The target, a bacterial ammonia-forming cytochrome nitrite reductase or possibly one domain of it, had this sequence: MRKAEYWLAKLIDTYEAAQKAGVPEATLAQAREKHEEAHVLWEWWTAENSDGWHNPQLARESLTASIIASKKGVDILNRARAAK

The starting design was a 93-residue minibinder: SNSKSAKLMLRIMLAIMKVLMKKARKMVKSGKYSDKEIFKILKKIMRKELKKLHKKNPDLSDKDAKELDKILIKIIIFLMRYHKRNAHMYKNQ

The predicted pose of the binder on its target:
Amino acid sequence: MRKAEYWLAKLIDTYEAAQKAGVPEATLAQAREKHEEAHVLWEWWTAENSDGWHNPQLARESLTASIIASKKGVDILNRARAAK
Amino acid sequence: SNSKSAKLMLRIMLAIMKVLMKKARKMVKSGKYSDKEIFKILKKIMRKELKKLHKKNPDLSDKDAKELDKILIKIIIFLMRYHKRNAHMYKNQ
């Protein structure tokens, strides 16, 4: 939970820095898709918990997938910045 | 606990979510659809895709398929909300 939130925040910060650095729109769009994926994978289990008992194994897999998506978005942006 | 079942559910969920993300983005960007219309269309697409993937994955139980339907309904709501809240942040003006 905390780790997925950390990576979501890091992706947002990295995106803002990449945008200011002039990273191409096509690359920014790829990072936005990764953020959308990561955010939804993190968010749905929170709503699922509030509705009652759910599949904790699926929640763990989804949080892991969220972290992976955020890390990929950060990597895409960092590589684009390094190429300057 | 049943890690195999959870991994299968996630794989199916991700496949459907990717289809829904693409369609939601197009419909919201077009500005031609109400929220009610978007939800109805995405729900129809989700249920069609879930039925297809359930047939292709017989190890997915009926119980897990019903659970995925409930989860995917929530994912549709979050995708629609995302485009109103978070996507604007990345367009930054």

The site was mostly helical, with a hydrophobic patch formed by the target's Val40, Leu41, Trp44 and Leu58 and bordered by glutamates. The binder's first helix laid Leu10, Leu14, Met17 and Met21 along it, while the third contributed Ile75, Phe78, Leu79 and Tyr82. Around the edge, the binder's Arg25, Lys74 and Arg81 formed salt bridges with acidic target residues. All structures and outcomes described here came from computer models, and none was tested by experiment.

The first mutant put proline in place of Lys91, in the binder's closing loop, and the predicted effect on binding was a gain. Lysine had made no lasting contact, and proline only grazed the target's Glu25 and Arg32. Elsewhere, the binder's Met89 settled against the target's Arg32, and its Glu67 against the target's Asn55. Proline restricts the backbone, so it may have helped by steadying the loop. This mutant became the best design so far, and Pro91 was carried forward.

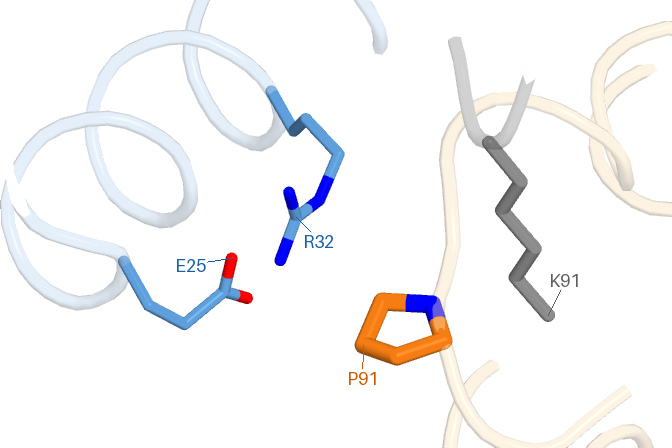
Proline in place of Lys91 near the target's Glu25 and Arg32, with the old side chain in gray, the new one in orange and target residues in blue. These views use one predicted model apiece and draw its polar contacts as dashes; a bond that most other predictions lack is treated as absent in the text.

Tryptophan in place of Met89, at the end of the third helix, was expected to weaken the complex. Methionine had rested on the target's Tyr15 and Arg32, with backbone hydrogen bonds to both. Tryptophan kept all this and also reached the target's Ile12 and His35, but the binder's Arg81 lost its salt bridge to the target's Glu43. Fitting the large ring may have disturbed the helix farther along. Met89 stayed.

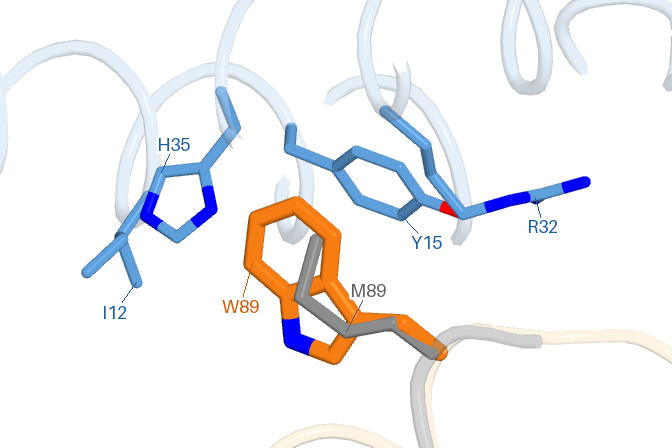
Tryptophan in place of Met89, with the target's Ile12, Tyr15, Arg32 and His35.

With valine in place of Met21 in the first helix, the next mutant was predicted to underperform the best design so far. Methionine had lain across the target's Glu36 and Glu37, whereas valine reached only Glu36, although the binder's Lys18 now met Glu37. Valine is shorter and less suited to a helix, and either property could account for the loss. It was dropped.

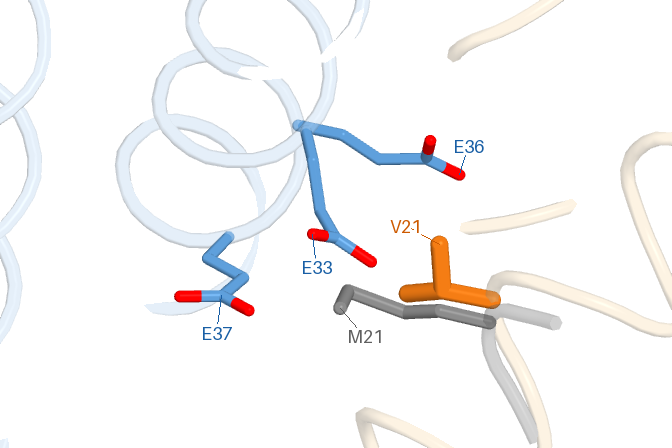
Valine in place of Met21, with the target's Glu33, Glu36 and Glu37.

Tyrosine in place of Phe78 and tryptophan in place of Tyr82, both in the third helix, gave a large predicted regression. Phenylalanine had covered the target's Val40, Glu43, Trp44 and Ala47, and tyrosine no longer touched Ala47. At position 82, tryptophan stayed against the target's His35, Glu36 and His39 but lacked the old hydrogen bond to His35. The binder's Arg81 also lost its salt bridge. The larger side chains may have fitted poorly, but neither could be blamed individually, and both were discarded.

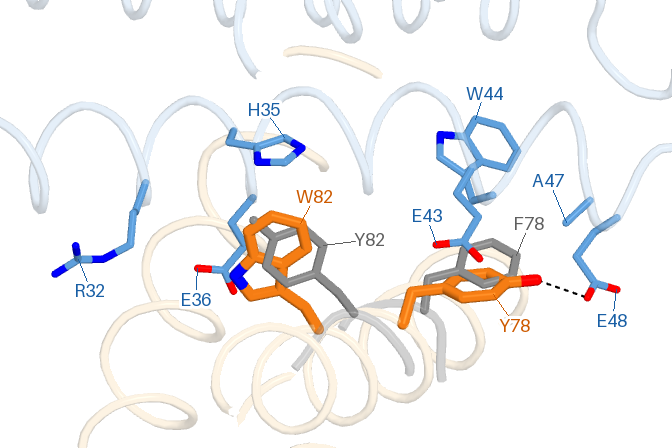
Tyrosine in place of Phe78 and tryptophan in place of Tyr82, with target residues including His35, Glu36, Glu43, Trp44 and Ala47.

For arginine in place of Leu10 in the first helix, together with lysine in place of Phe78, the prediction was a large loss of binding. Leucine had sat against the target's Leu58 and Glu61. Arginine left Leu58 for Leu41 and formed a salt bridge with Glu61. Lys78 paired with the target's Glu43 and hydrogen-bonded to Thr46, but gave up Val40, Trp44 and Ala47, and the binder shifted on the site. The new charge pairs apparently could not repay the lost hydrophobic packing, and the mutant was set aside.

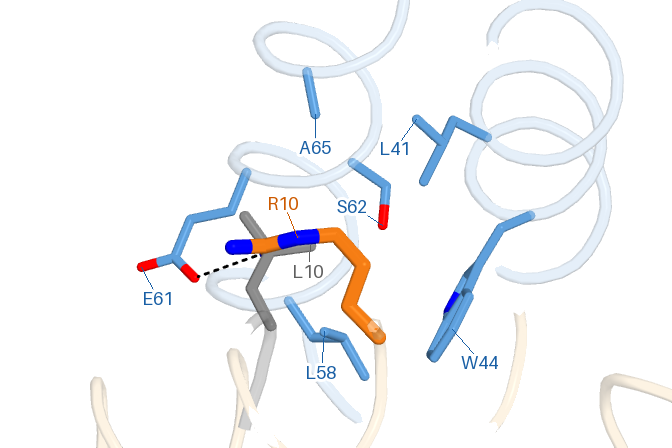
Arginine in place of Leu10, with target residues including Leu41, Leu58 and Glu61.

Glutamine in place of Lys7, early in the first helix, and leucine in place of Phe78 were expected to leave the complex about as stable as before. Glutamine only brushed the target's Glu61, on which lysine had rested. Leucine held the target's Glu43 and Trp44 while losing Val40 and Ala47. This suggested that a smaller hydrophobic residue could serve at position 78, though it offered no reason to change the design.

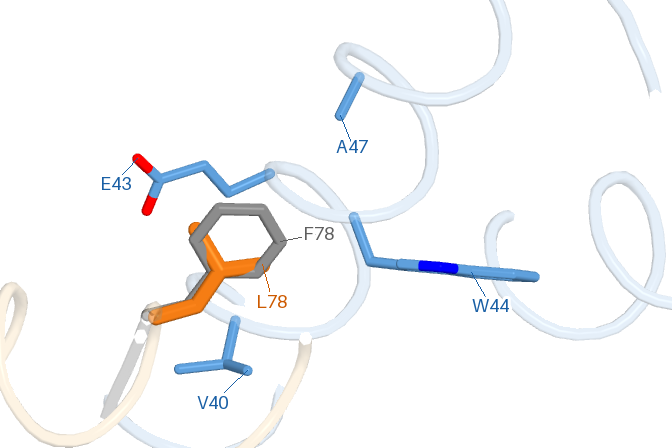
Leucine in place of Phe78, with the target's Val40, Glu43, Trp44 and Ala47.

A mutant with threonine in place of Asn2, in the opening loop, and tyrosine in place of Met89 was predicted to roughly match the best design so far. Position 2 remained in only glancing contact with the target's Gln57. Tyrosine lay on the target's Tyr15 and added a hydrogen bond to Glu16, but lost the packing on Arg32 and the backbone bond to Tyr15. These changes may have cancelled out, and neither substitution was kept.

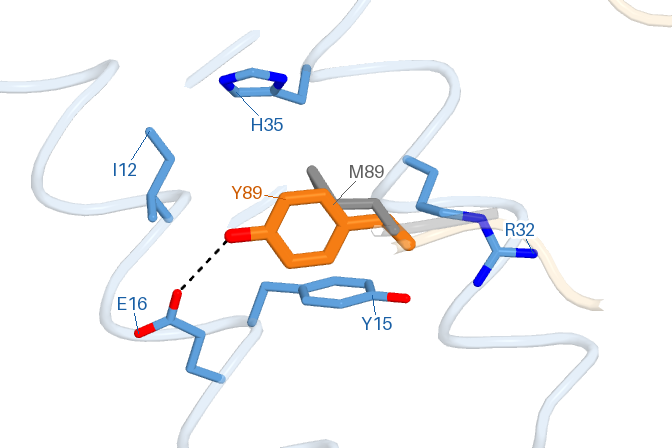
Tyrosine in place of Met89, with target residues including Tyr15, Glu16 and Arg32.

Tryptophan in place of Leu14, in the middle of the first helix, produced a large regression in predicted binding. Like leucine, it touched the target's Leu41, and it extended to Glu37 as well. However, the binder's Glu67 lost both its hydrogen bond and its packing with the target's Asn55. The ring was probably too bulky for this position, unsettling contacts some distance away. Leu14 was retained.

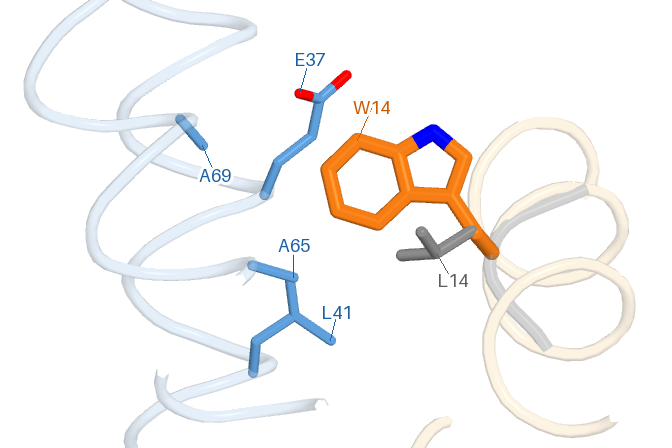
Tryptophan in place of Leu14, with the target's Glu37, Leu41, Ala65 and Ala69.

The computed verdict on alanine in place of Leu10 was a loss. Alanine still touched the target's Glu61 but could not reach Leu58. The binder's Lys7 also came away from the target's Glu61, and its Glu67 from Asn55, despite small additions elsewhere. A methyl group seemed too little to fill the space that leucine had occupied, so leucine stayed.

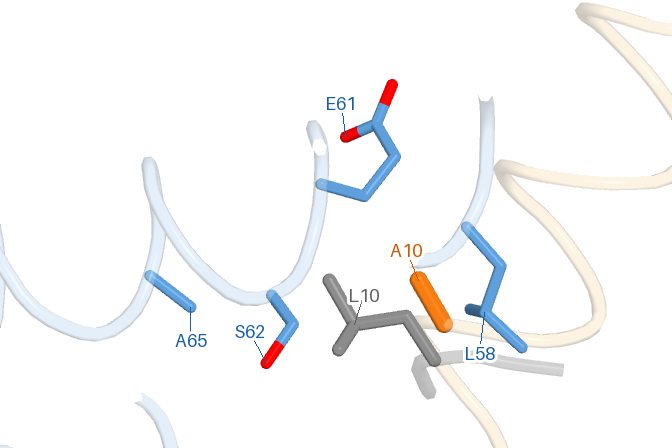
Alanine in place of Leu10, with the target's Leu58, Glu61, Ser62 and Ala65.

Glycine in place of Asn2 and methionine in place of Phe78 were expected to leave binding essentially unchanged. Glycine, like asparagine, hardly met the target's Gln57. Methionine behaved as leucine had at position 78, keeping the target's Glu43 and Trp44 without Val40 or Ala47. The binder's Ile75 slipped off Trp44, and Met89 lost its backbone bond to the target's Tyr15. A nonpolar side chain against Trp44 again appeared sufficient, but the pair was not adopted.

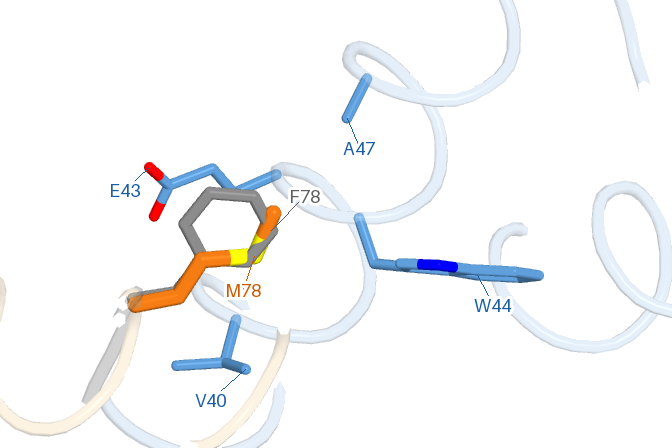
Methionine in place of Phe78, with the target's Val40, Glu43, Trp44 and Ala47.

Isoleucine in place of Leu79 and leucine in place of Met89, both in the third helix, were predicted to outperform the best design so far. Isoleucine kept the target's Val40 and released Glu36, against which the binder's His83 now packed. Leu89 gave up its contacts with the target's Arg32 and lay on Ile12 and Tyr15, keeping the backbone bond to Tyr15. The binder's Arg25 also gained packing on the target's Glu33. Both new side chains thus concentrated on hydrophobic partners, a plausible source of the gain, though their shares could not be separated. Ile79 and Leu89 joined Pro91 in the new best design so far.

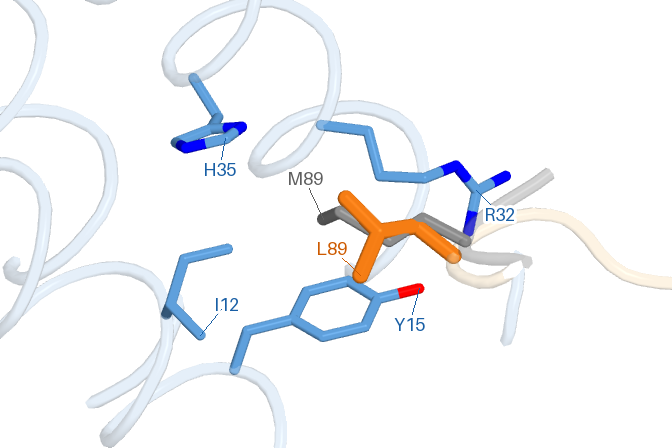
Leucine in place of Met89, with the target's Ile12, Tyr15, Arg32 and His35.

Asparagine in place of Arg25 in the first helix, combined with histidine in place of Tyr82, brought no clear predicted change. Arginine had formed salt bridges with the target's Glu33 and Glu36, while asparagine made no persistent contact. Histidine preserved tyrosine's packing on the target's His35, Glu36 and His39, and its hydrogen bond went to His39 instead of His35. The binder's Leu89 lost the target's Ile12. The salt bridges may have been worth little, as is common near solvent, or histidine may have compensated. Neither substitution was kept.

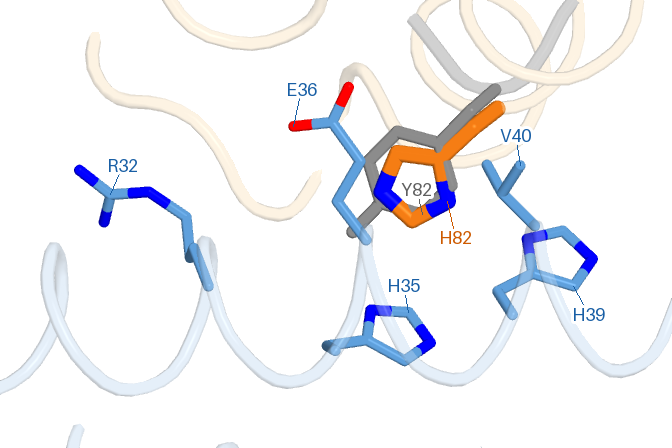
Histidine in place of Tyr82, with target residues including His35, Glu36 and His39.

For glutamate in place of Lys7, the binding prediction was about the same as before. The substitution removed a salt bridge with the target's Glu61 and set a like charge beside it, although a backbone hydrogen bond to Glu61 appeared. Tolerance of a full charge reversal suggested that this pairing contributed little. Lys7 remained.

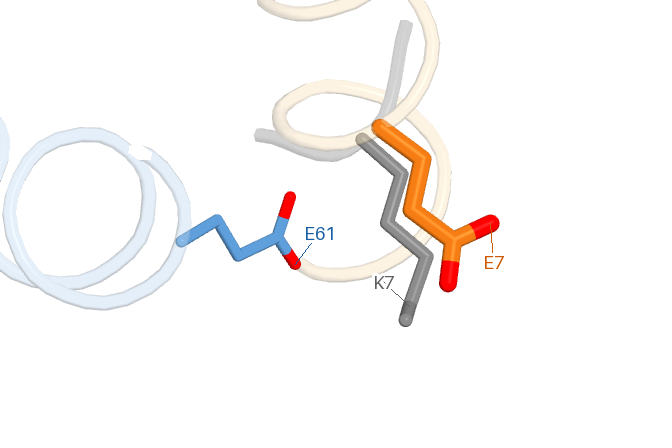
Glutamate in place of Lys7, with the target's Glu61.

Tyrosine in place of Leu10 was expected to weaken the complex. In the current design leucine touched the target's Leu58, Glu61 and Ser62, and tyrosine lost Ser62. The binder's Met13 gained the target's Leu58, but its Met9, Leu14 and Met17 lost Leu58, Leu41 and Glu37, respectively. The ring may have pushed the first helix out of its close fit. With alanine also disfavored, this position seemed to need a side chain of about leucine's size, and leucine was kept.

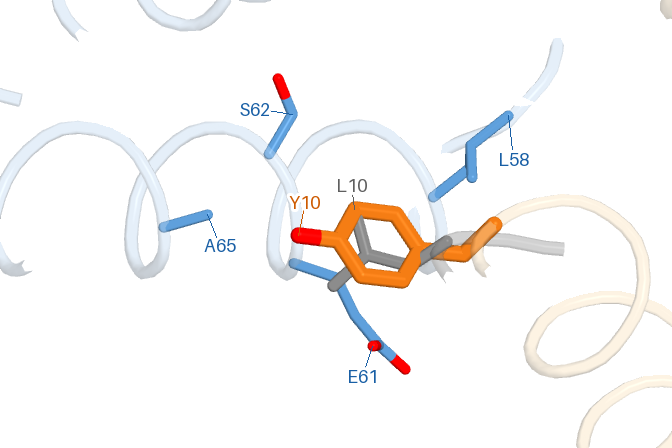
Tyrosine in place of Leu10, with the target's Leu58, Glu61, Ser62 and Ala65.

Lysine in place of Phe78, this time with asparagine in place of Arg85 farther along the third helix, was predicted to fall behind the best design so far. Lysine lay along the target's Val40, Glu43 and Trp44 and formed a salt bridge with Glu43, but missed Ala47. The binder's Lys74 also lost its packing on Trp44. Arg85 had only skimmed Glu43, and asparagine found no regular partner. A charge on the hydrophobic patch was the likelier cause, although lysine was never tried alone. Both substitutions were dropped.

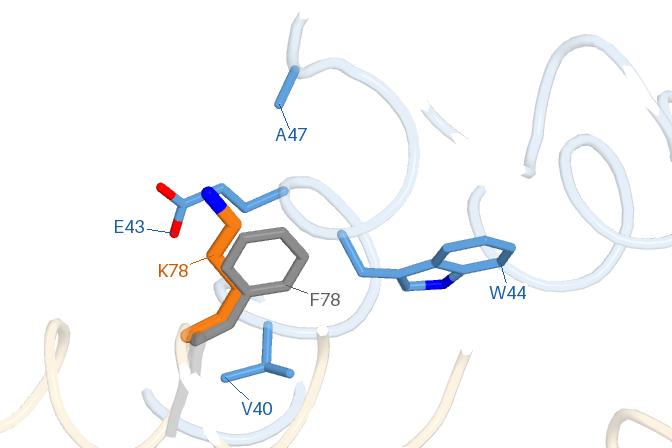
Lysine in place of Phe78, with the target's Val40, Glu43, Trp44 and Ala47.

Glutamine in place of Ser3, at the start of the first helix, made no appreciable difference to predicted binding. Serine had lightly touched the target's Gln57, and glutamine added only an equally faint approach to Glu61. The position appeared too peripheral to matter, and serine stayed.

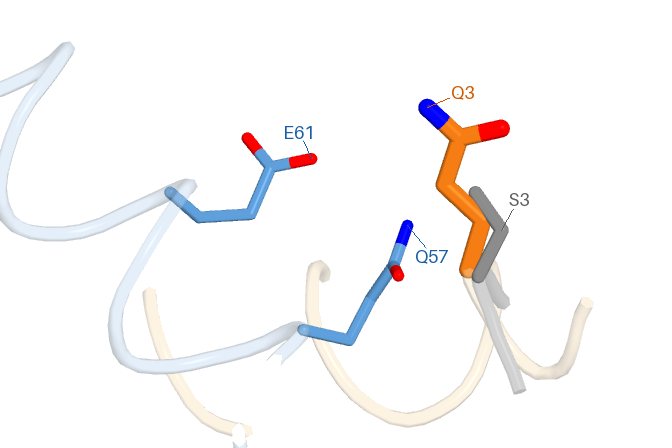
Glutamine in place of Ser3, with the target's Gln57 and Glu61.

The best design overall carried isoleucine in place of Leu79, leucine in place of Met89 and proline in place of Lys91. It was predicted to bind far better than the starting design, and its interface was modelled with confidence. Its sequence was: SNSKSAKLMLRIMLAIMKVLMKKARKMVKSGKYSDKEIFKILKKIMRKELKKLHKKNPDLSDKDAKELDKILIKIIIFIMRYHKRNAHLYPNQ

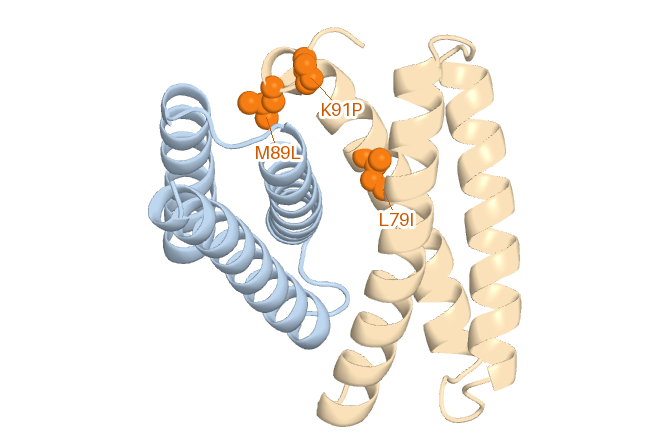
The final complex, with the target in pale blue, the binder in pale orange and the side chains that differ from the start as orange spheres.

Taken together, the predictions favored closely fitted hydrophobic side chains on the target's Val40, Leu41, Trp44 and Leu58. On the binder's first helix, that meant leucine at positions 10 and 14 and the reach of methionine at 21. On the third, it meant a nonpolar residue at 78, where phenylalanine, leucine and methionine all appeared to serve. Isoleucine at 79 and leucine at 89 were favored as a pair, facing the target's Val40 and its Ile12 and Tyr15, with proline in the loop beyond. Position 82 appeared to accept tyrosine or histidine, each hydrogen-bonding to a target histidine, while positions 2, 3 and 7 were tolerant.

The predictions argued against tryptophan at 14 or 89, alanine or tyrosine at 10, valine at 21, and the combination of tyrosine at 78 with tryptophan at 82. Although the site was rich in glutamates, they also disfavored the mutants that traded central hydrophobic residues for positive charges, even when new salt bridges formed.